Designing a minibinder for a Streptomyces HEPN domain protein

The target is a SAV-6107-like HEPN domain-containing protein from Streptomyces.

Target sequence: MTNSTTRAPAVAAPPLADPPDIATMRETARILLDPDAIALAPAGPELATLTRTVRGHLELLIPMVERAAGSLERESARRYCALACLGEARGKLRAEPSRASDGALLHARKLARVLNALCDHYEKSGGERP

Starting binder sequence: SKELYKKILEKLVEIIEKMIEISEEMLEKDPSMKDKIEEFQFVAKLMKEILEKGLANKEDVKDFAKFLLREGEDEVPPYNDELKELLKKLD

Folding the sequences together gives this model.
Amino acid sequence: MTNSTTRAPAVAAPPLADPPDIATMRETARILLDPDAIALAPAGPELATLTRTVRGHLELLIPMVERAAGSLERESARRYCALACLGEARGKLRAEPSRASDGALLHARKLARVLNALCDHYEKSGGERP
Amino acid sequence: SKELYKKILEKLVEIIEKMIEISEEMLEKDPSMKDKIEEFQFVAKLMKEILEKGLANKEDVKDFAKFLLREGEDEVPPYNDELKELLKKLD
Repeated sequence: MTNSTTRAPAVAAPPLADPPDIATMRETARILLDPDAIALAPAGPELATLTRTVRGHLELLIPMVERAAGSLERESARRYCALACLGEARGKLRAEPSRASDGALLHARKLARVLNALCDHYEKSGGERP
Repeated sequence: SKELYKKILEKLVEIIEKMIEISEEMLEKDPSMKDKIEEFQFVAKLMKEILEKGLANKEDVKDFAKFLLREGEDEVPPYNDELKELLKKLD
């Protein structure tokens, strides 16, 4: 027969949107932060694509981390750190790359670093790690 | 050891104080940076208070240092030499 049904209880809140794919986000960040990428910088179109991808990851992850941070105790250090990281991410999304010849690469790497930080905060809030 | 960790916390507080001081000098020279600098100072002052009250665990302390390092890389305000060394000691 059927099922062991007893799955999710009916009283649960409406389901959330699909969870973010943290592994993909970290892989995108890893590509930009790899020391070999400094020595052999991605070509302009490839860098533009990676930058667009990281920006998309940040835009997706920011509201999820913000919601998770809202569930944390108001006076906790973890909540303050998450909120600070959210402010940093938003600021970097608004910032323009330097006009220097490596300005686009350095900006993409800044976005990648804060993406990893948001991934850390998301994982701490949703699935605690020691 | 407990003594080493206490020295790390004291050094982190000193770094935060230096970064706040540098940010005041930046604001004086370029008032258009007011919003960015005030955001940094608000967070930095809260981090300092949390550290001084002993409310941060080791993971929080690492997160504080990483935040400050990223702000220093953005040069709002510049400051990253001592932070890199501090992070090595926390690992």

Every structure and outcome here is a computed prediction, untested by experiment.

1. Problem: Consider I50R with R70N in the starting binder, our first baseline. Ile50, in helix 2, rests against target Ala77 and Tyr80. Arg70, in helix 3, forms a salt bridge with target Glu88 and lies against target Arg113. Does the pair raise, lower, or preserve predicted binding? Solution: It lowers it sharply, leaving no reliable pose. Either a new charge in a nonpolar contact or the loss of the bridge could be responsible.

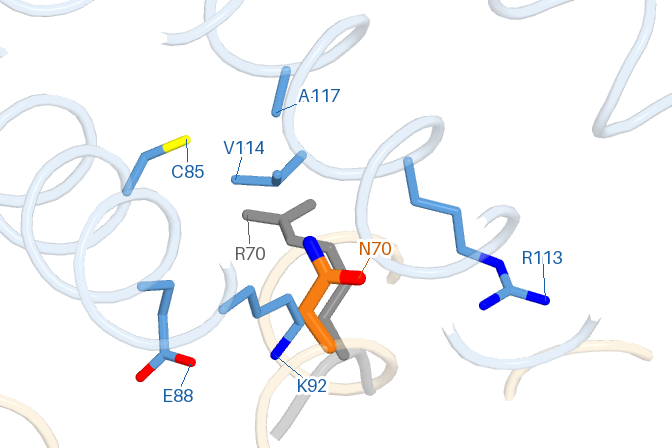
R70N, with the old side chain gray, the new one orange, and target residues including Glu88, Lys92 and Arg113 blue. Here and below, any dashes link polar atoms that lie close in one sampled model; some don't hold up in repeat predictions, and the text doesn't count them.

2. Problem: Binder Asp74, in helix 3, touches target Lys110. Should D74S be considered a predicted downgrade from the baseline? Solution: Yes, a large one, and the binder cannot be placed with confidence. Serine is polar but neutral, so the missing ingredient may be a negative charge beside the lysine.

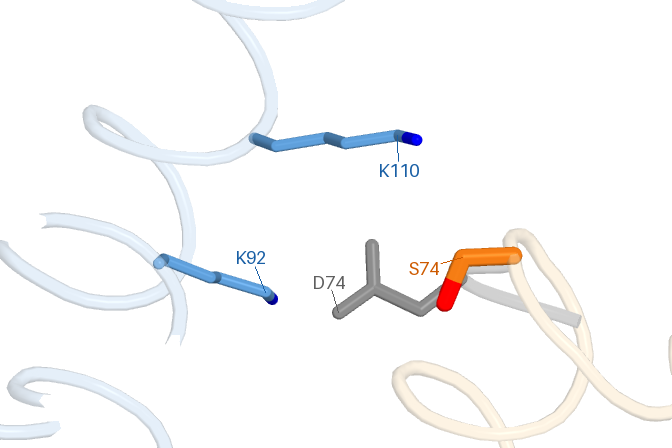
D74S overlaid on the baseline pose, with target Lys92 and Lys110.

3. Problem: If D74A, at that same contact with target Lys110, were the only difference from the baseline, would predicted binding remain the same? Solution: No, it would fall steeply, again without a dependable pose. Both small neutral replacements fail, which suggests that the carboxylate matters.

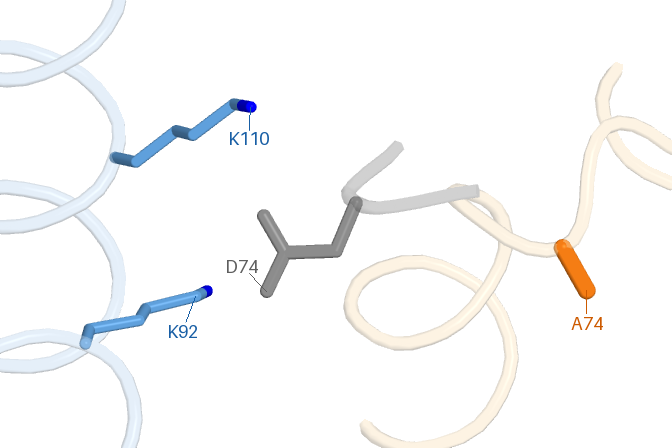
D74A overlaid on the baseline pose, with target Lys92 and Lys110.

4. Problem: R70N alone replaces the binder arginine that pairs with target Glu88 but also sits near the like charge of target Lys92. What does it do to the modelled interaction? Solution: It loosens it greatly, and no convincing pose emerges. Asparagine probably lacks the charge and reach to engage Glu88. Since this mutation is damaging by itself, the effect of I50R remains unknown.

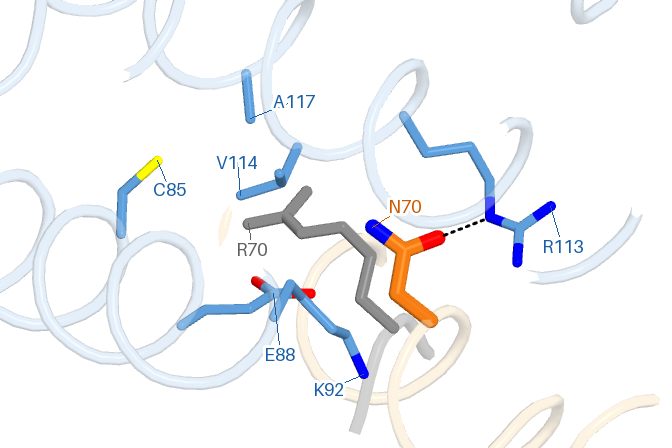
R70N near target Glu88, Lys92 and Arg113.

5. Problem: Consider R70Y, which puts an aromatic ring where the arginine meets target Glu88 and Arg113. Does it raise, lower, or preserve predicted binding? Solution: It lowers it substantially, and the binder's placement becomes uncertain. Bulk and a hydroxyl group apparently cannot stand in for the salt bridge.

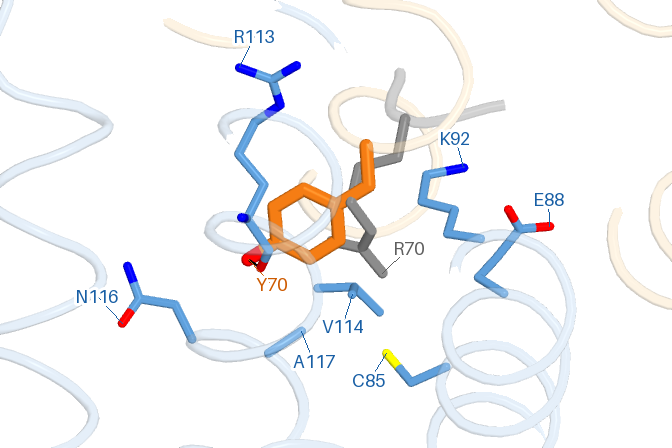
R70Y near target Glu88, Arg113 and Asn116.

6. Problem: Binder Asp63, in helix 3, touches target Cys81 and forms a salt bridge with target Lys124. Is D63A expected to be a downgrade? Solution: Yes, a severe one, with no trustworthy pose. Alanine generally favors helices, but any such benefit seems too small to repay the loss of the acidic group.

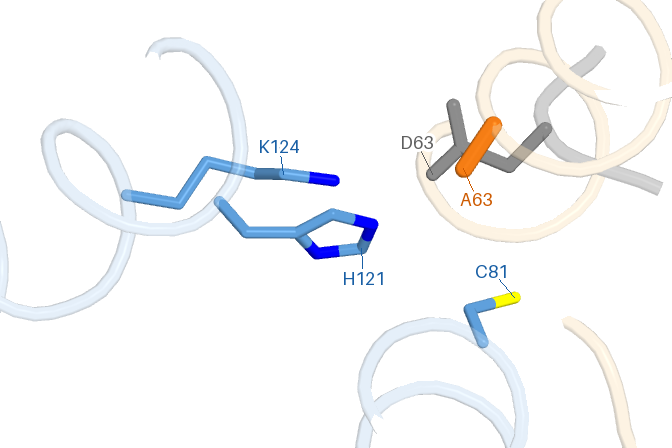
D63A with target Cys81, His121 and Lys124.

7. Problem: Target Glu88 attracts binder Arg70 but shares a charge with nearby binder Glu71. If R70A and E71R were the only changes, would predicted binding remain the same? Solution: No, it would drop far, and no clear pose is found. An arginine one position along points in another direction from the helix and may be unable to rebuild the bridge, although neither mutation is isolated here.

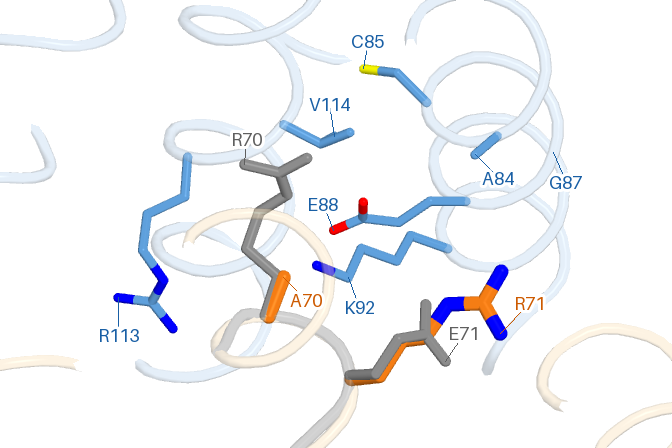
R70A and E71R overlaid on the baseline pose, near target Glu88, Lys92 and Arg113.

8. Problem: Binder Leu46, in helix 2, lies against target Tyr80. What does L46Q do to the modelled interaction? Solution: It tightens it greatly, and this variant becomes the baseline. Gln46 keeps the tyrosine contact. Binder Val43 now reaches Tyr80 too and binder Asp60 meets target Arg78, while binder Phe67 leaves target Ala84. A longer side chain with a polar tip may suit a spot between ring and solvent, though the contacts do not fully explain so large a gain.

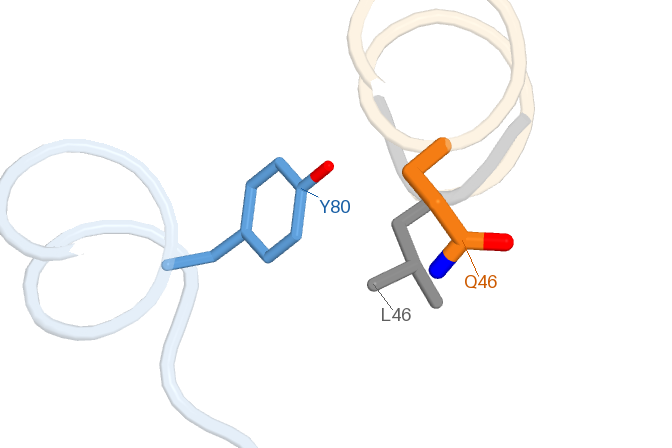
L46Q beside target Tyr80.

9. Problem: Consider E39D with D60Y. Binder Glu39, in helix 2, has no lasting target contact, while Asp60, in helix 3, touches target Ala77 and Arg78. Does the pair raise, lower, or preserve predicted binding? Solution: It lowers it sharply, leaving the pose unresolved. Swapping a small acid for a large ring beside Arg78 is the likelier cause, but E39D cannot be cleared.

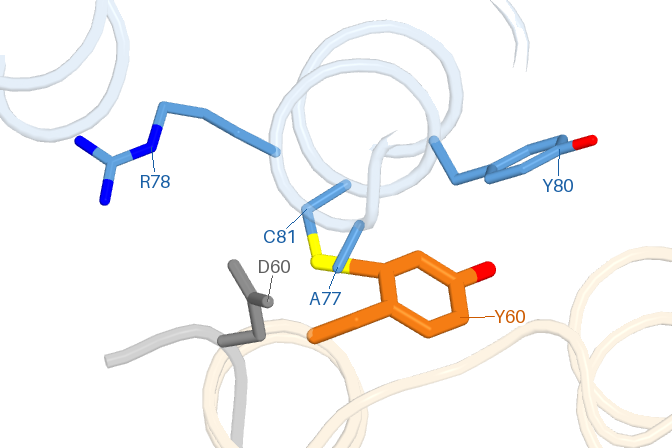
D60Y with target Ala77, Arg78, Tyr80 and Cys81.

10. Problem: Asp91, the binder's last residue, makes no consistent contact with the target. Should D91N count as a predicted downgrade? Solution: No, it is essentially a lateral move, and the baseline stays. Asn91 is equally unengaged, which probably explains the tolerance. Elsewhere, binder Glu75 gains a salt bridge to target Lys110, binder Arg70 nears target Lys92, and binder Asp60 leaves target Arg78.

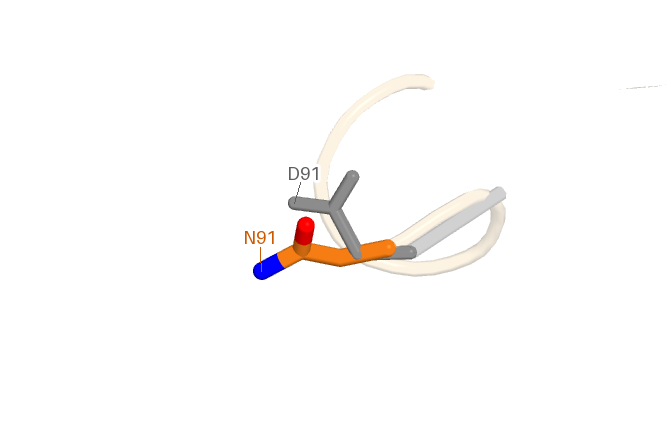
D91N, with no target residue close enough to draw.

11. Problem: In binder helix 3, Lys66 only grazes target Asp120, and Glu71 sits near the like charge of target Glu88. With K66E and E71Q, would predicted binding remain the same? Solution: No, it would increase, and both mutations join the baseline. Gln71 hydrogen-bonds to Glu88, whereas Glu66 brings a like charge near Asp120. Binder Met47 and Phe67 gain contacts with target Tyr80 and Ala84, respectively, and target Arg78 trades its contact with binder Asp60 for a salt bridge with binder Glu59. Turning repulsion into a hydrogen bond plausibly helps, but the credit belongs to the pair.

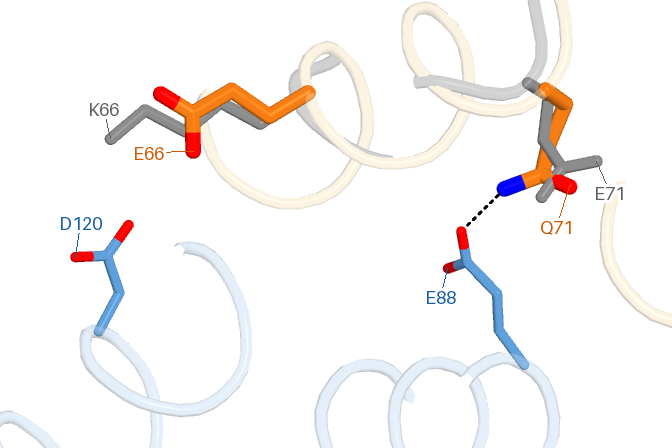
K66E and E71Q with target Glu88 and Asp120.

12. Problem: Binder Phe42, in helix 2, brushes target Tyr80, and binder Asp60 touches target Ala77. What do F42V and D60W do to the modelled interaction? Solution: They loosen it greatly. Trp60 lies against target Ala77 and Cys81 and hydrogen-bonds to the Ala77 backbone. However, Val42 falls short of the target, binder Val43 loses Tyr80, and binder Phe64 loses Ala77. The large ring may win its contacts at its neighbors' expense, or the smaller valine may weaken the packing around Tyr80.

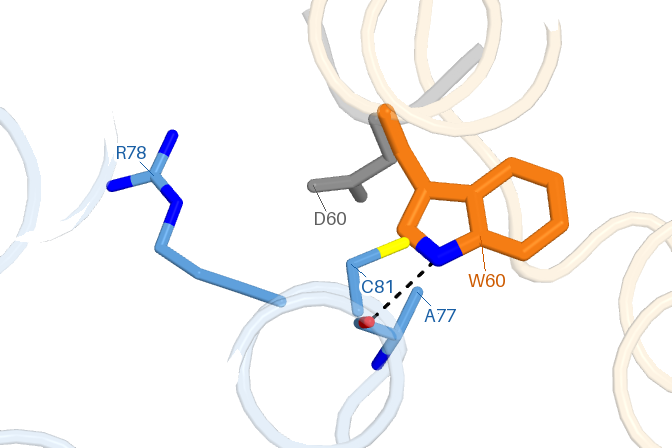
D60W with target Ala77, Arg78 and Cys81.

13. Problem: Consider P77K, in a binder loop where the proline has no persistent target contact. Does it raise, lower, or preserve predicted binding? Solution: It lowers it, although Lys77 also stays off the target. Binder Glu59 gains a bridge to target Lys124 and binder Phe67 meets target Glu88, but binder Phe64 and Arg70 lose target Ala77 and Ala117, respectively. These mixed changes give no clear explanation; perhaps proline's rigidity helps shape the loop.

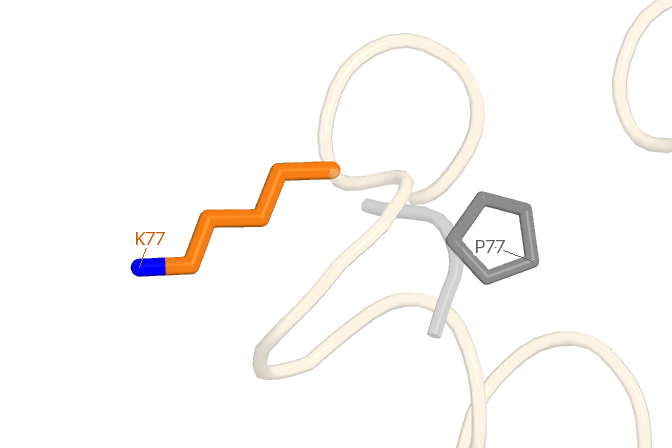
P77K, with the old binder overlaid on the new pose and no target residue close enough to draw.

14. Problem: Binder Gln46 touches target Tyr80, while binder Arg70 bridges to target Glu88 and contacts target Arg113 and Ala117. Is Q46R with R70K a predicted downgrade? Solution: Yes, a large one. The binder shifts, neither new residue keeps hold of the target, and binder Phe64 loses target Ala77. Lysine retains the charge but lacks arginine's reach and broad hydrogen-bonding group, which may matter, though this trial cannot separate the two mutations.

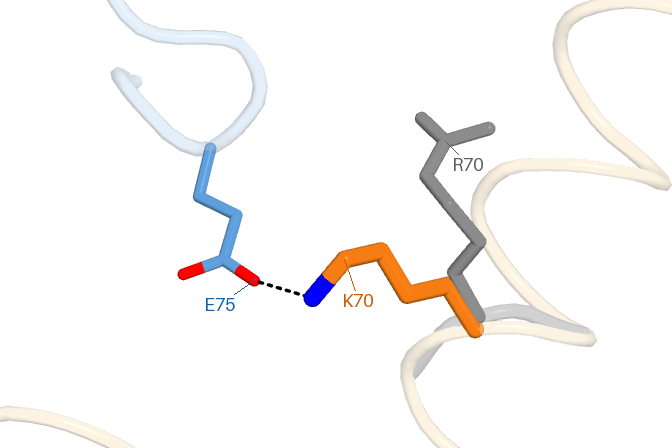
R70K, with the old binder overlaid on the new pose and target Glu75 drawn.

15. Problem: Binder Phe64, in helix 3, sits against target Ala77 and Cys81, and binder Arg70 pairs with target Glu88. With F64W and R70V, would predicted binding remain the same? Solution: No, it would decrease greatly, with no credible pose. Valine cannot form the salt bridge, which fits the other losses at position 70. Whether the tryptophan adds harm is unknown.

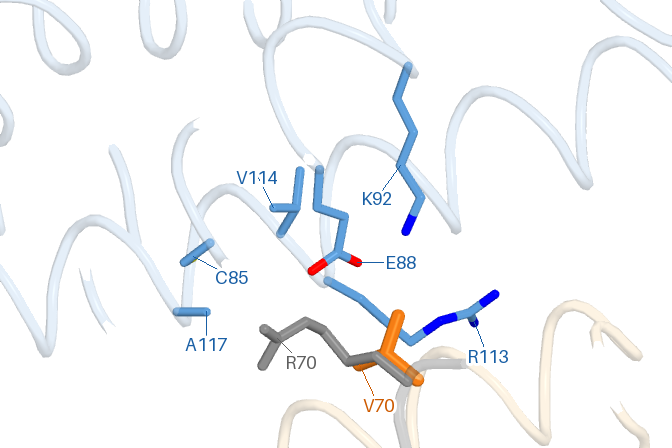
R70V overlaid on the baseline pose, near target Glu88, Arg113 and Ala117.

16. Problem: Binder Gln46 rests on target Tyr80, while Lys84, in binder helix 4, has no regular target partner. What do Q46R and K84E do to the modelled interaction? Solution: They tighten it, and both enter the baseline. Arg46 keeps Tyr80, and Glu84 stays unengaged. Binder Phe42 settles on Tyr80, binder Val43 moves from Tyr80 to target Leu83, and binder Met47 replaces Phe64 against target Ala77. Binder Glu66 is also no longer close to target Asp120. Better seating of helix 2 may explain the gain, though neither mutation is isolated. Since Arg46 is tolerated here, R70K looks the likelier culprit in trial 14.

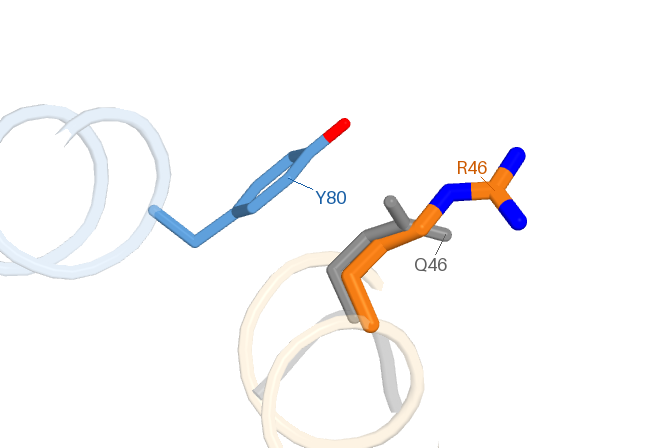
Q46R beside target Tyr80, with the old binder overlaid on the new pose.

17. Problem: Consider E73D. Binder Glu73, in helix 3, forms salt bridges with target Lys92 and Arg113 and touches target Lys110. Does the mutation raise, lower, or preserve predicted binding? Solution: It preserves it, and the baseline keeps Glu73. Asp73 makes the same contacts, probably because its long, flexible partners can adjust to a shorter acid.

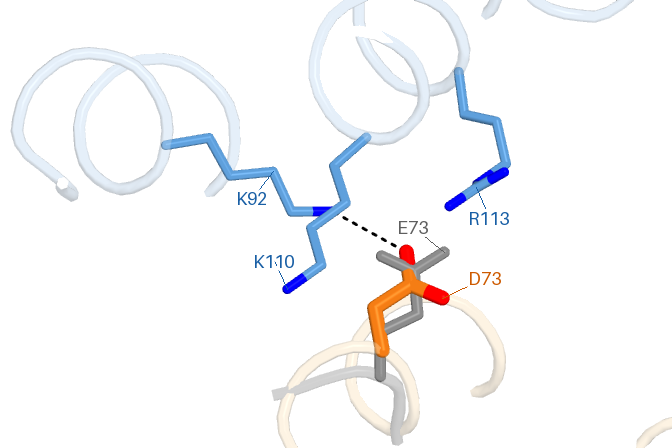
E73D with target Lys92, Lys110 and Arg113.

The best design is the baseline from trial 16. It differs from the start by L46R, K66E, E71Q and K84E, has a confidently modelled interface, and is predicted to bind far better.

Final binder sequence: SKELYKKILEKLVEIIEKMIEISEEMLEKDPSMKDKIEEFQFVAKRMKEILEKGLANKEDVKDFAEFLLRQGEDEVPPYNDELEELLKKLD

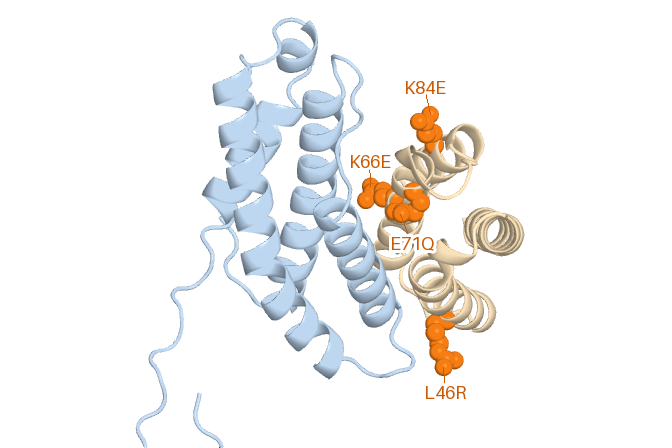
The whole final complex, with the target pale blue, the binder pale orange, and side chains that differ from the start as orange spheres.

Against this target, the predictions favor a helix 3 that matches charges locally. Binder position 70 needs arginine facing target Glu88, since every variant replacing it fares far worse. Binder Asp63 and Asp74 supply acids for target Lys124 and Lys110, and small neutral substitutes are costly. Either acid at binder position 73 serves target Lys92 and Arg113. Neutral Gln71 appears preferable to an acid near target Glu88, though it is tested only alongside K66E.

The predictions also favor close packing over target Ala77, Tyr80, Cys81, Leu83 and Ala84, provided by binder Phe42, Val43, Met47, Ile50, Phe64 and Phe67. Beside target Tyr80, binder position 46 does better with a long, polar-tipped side chain than with leucine: glutamine helps on its own, and arginine helps further in company with K84E. The predictions argue against P77K in the binder's loop and, less certainly because both trials include a second mutation, against a bulky aromatic in place of binder Asp60, which pairs with target Arg78 in the final model.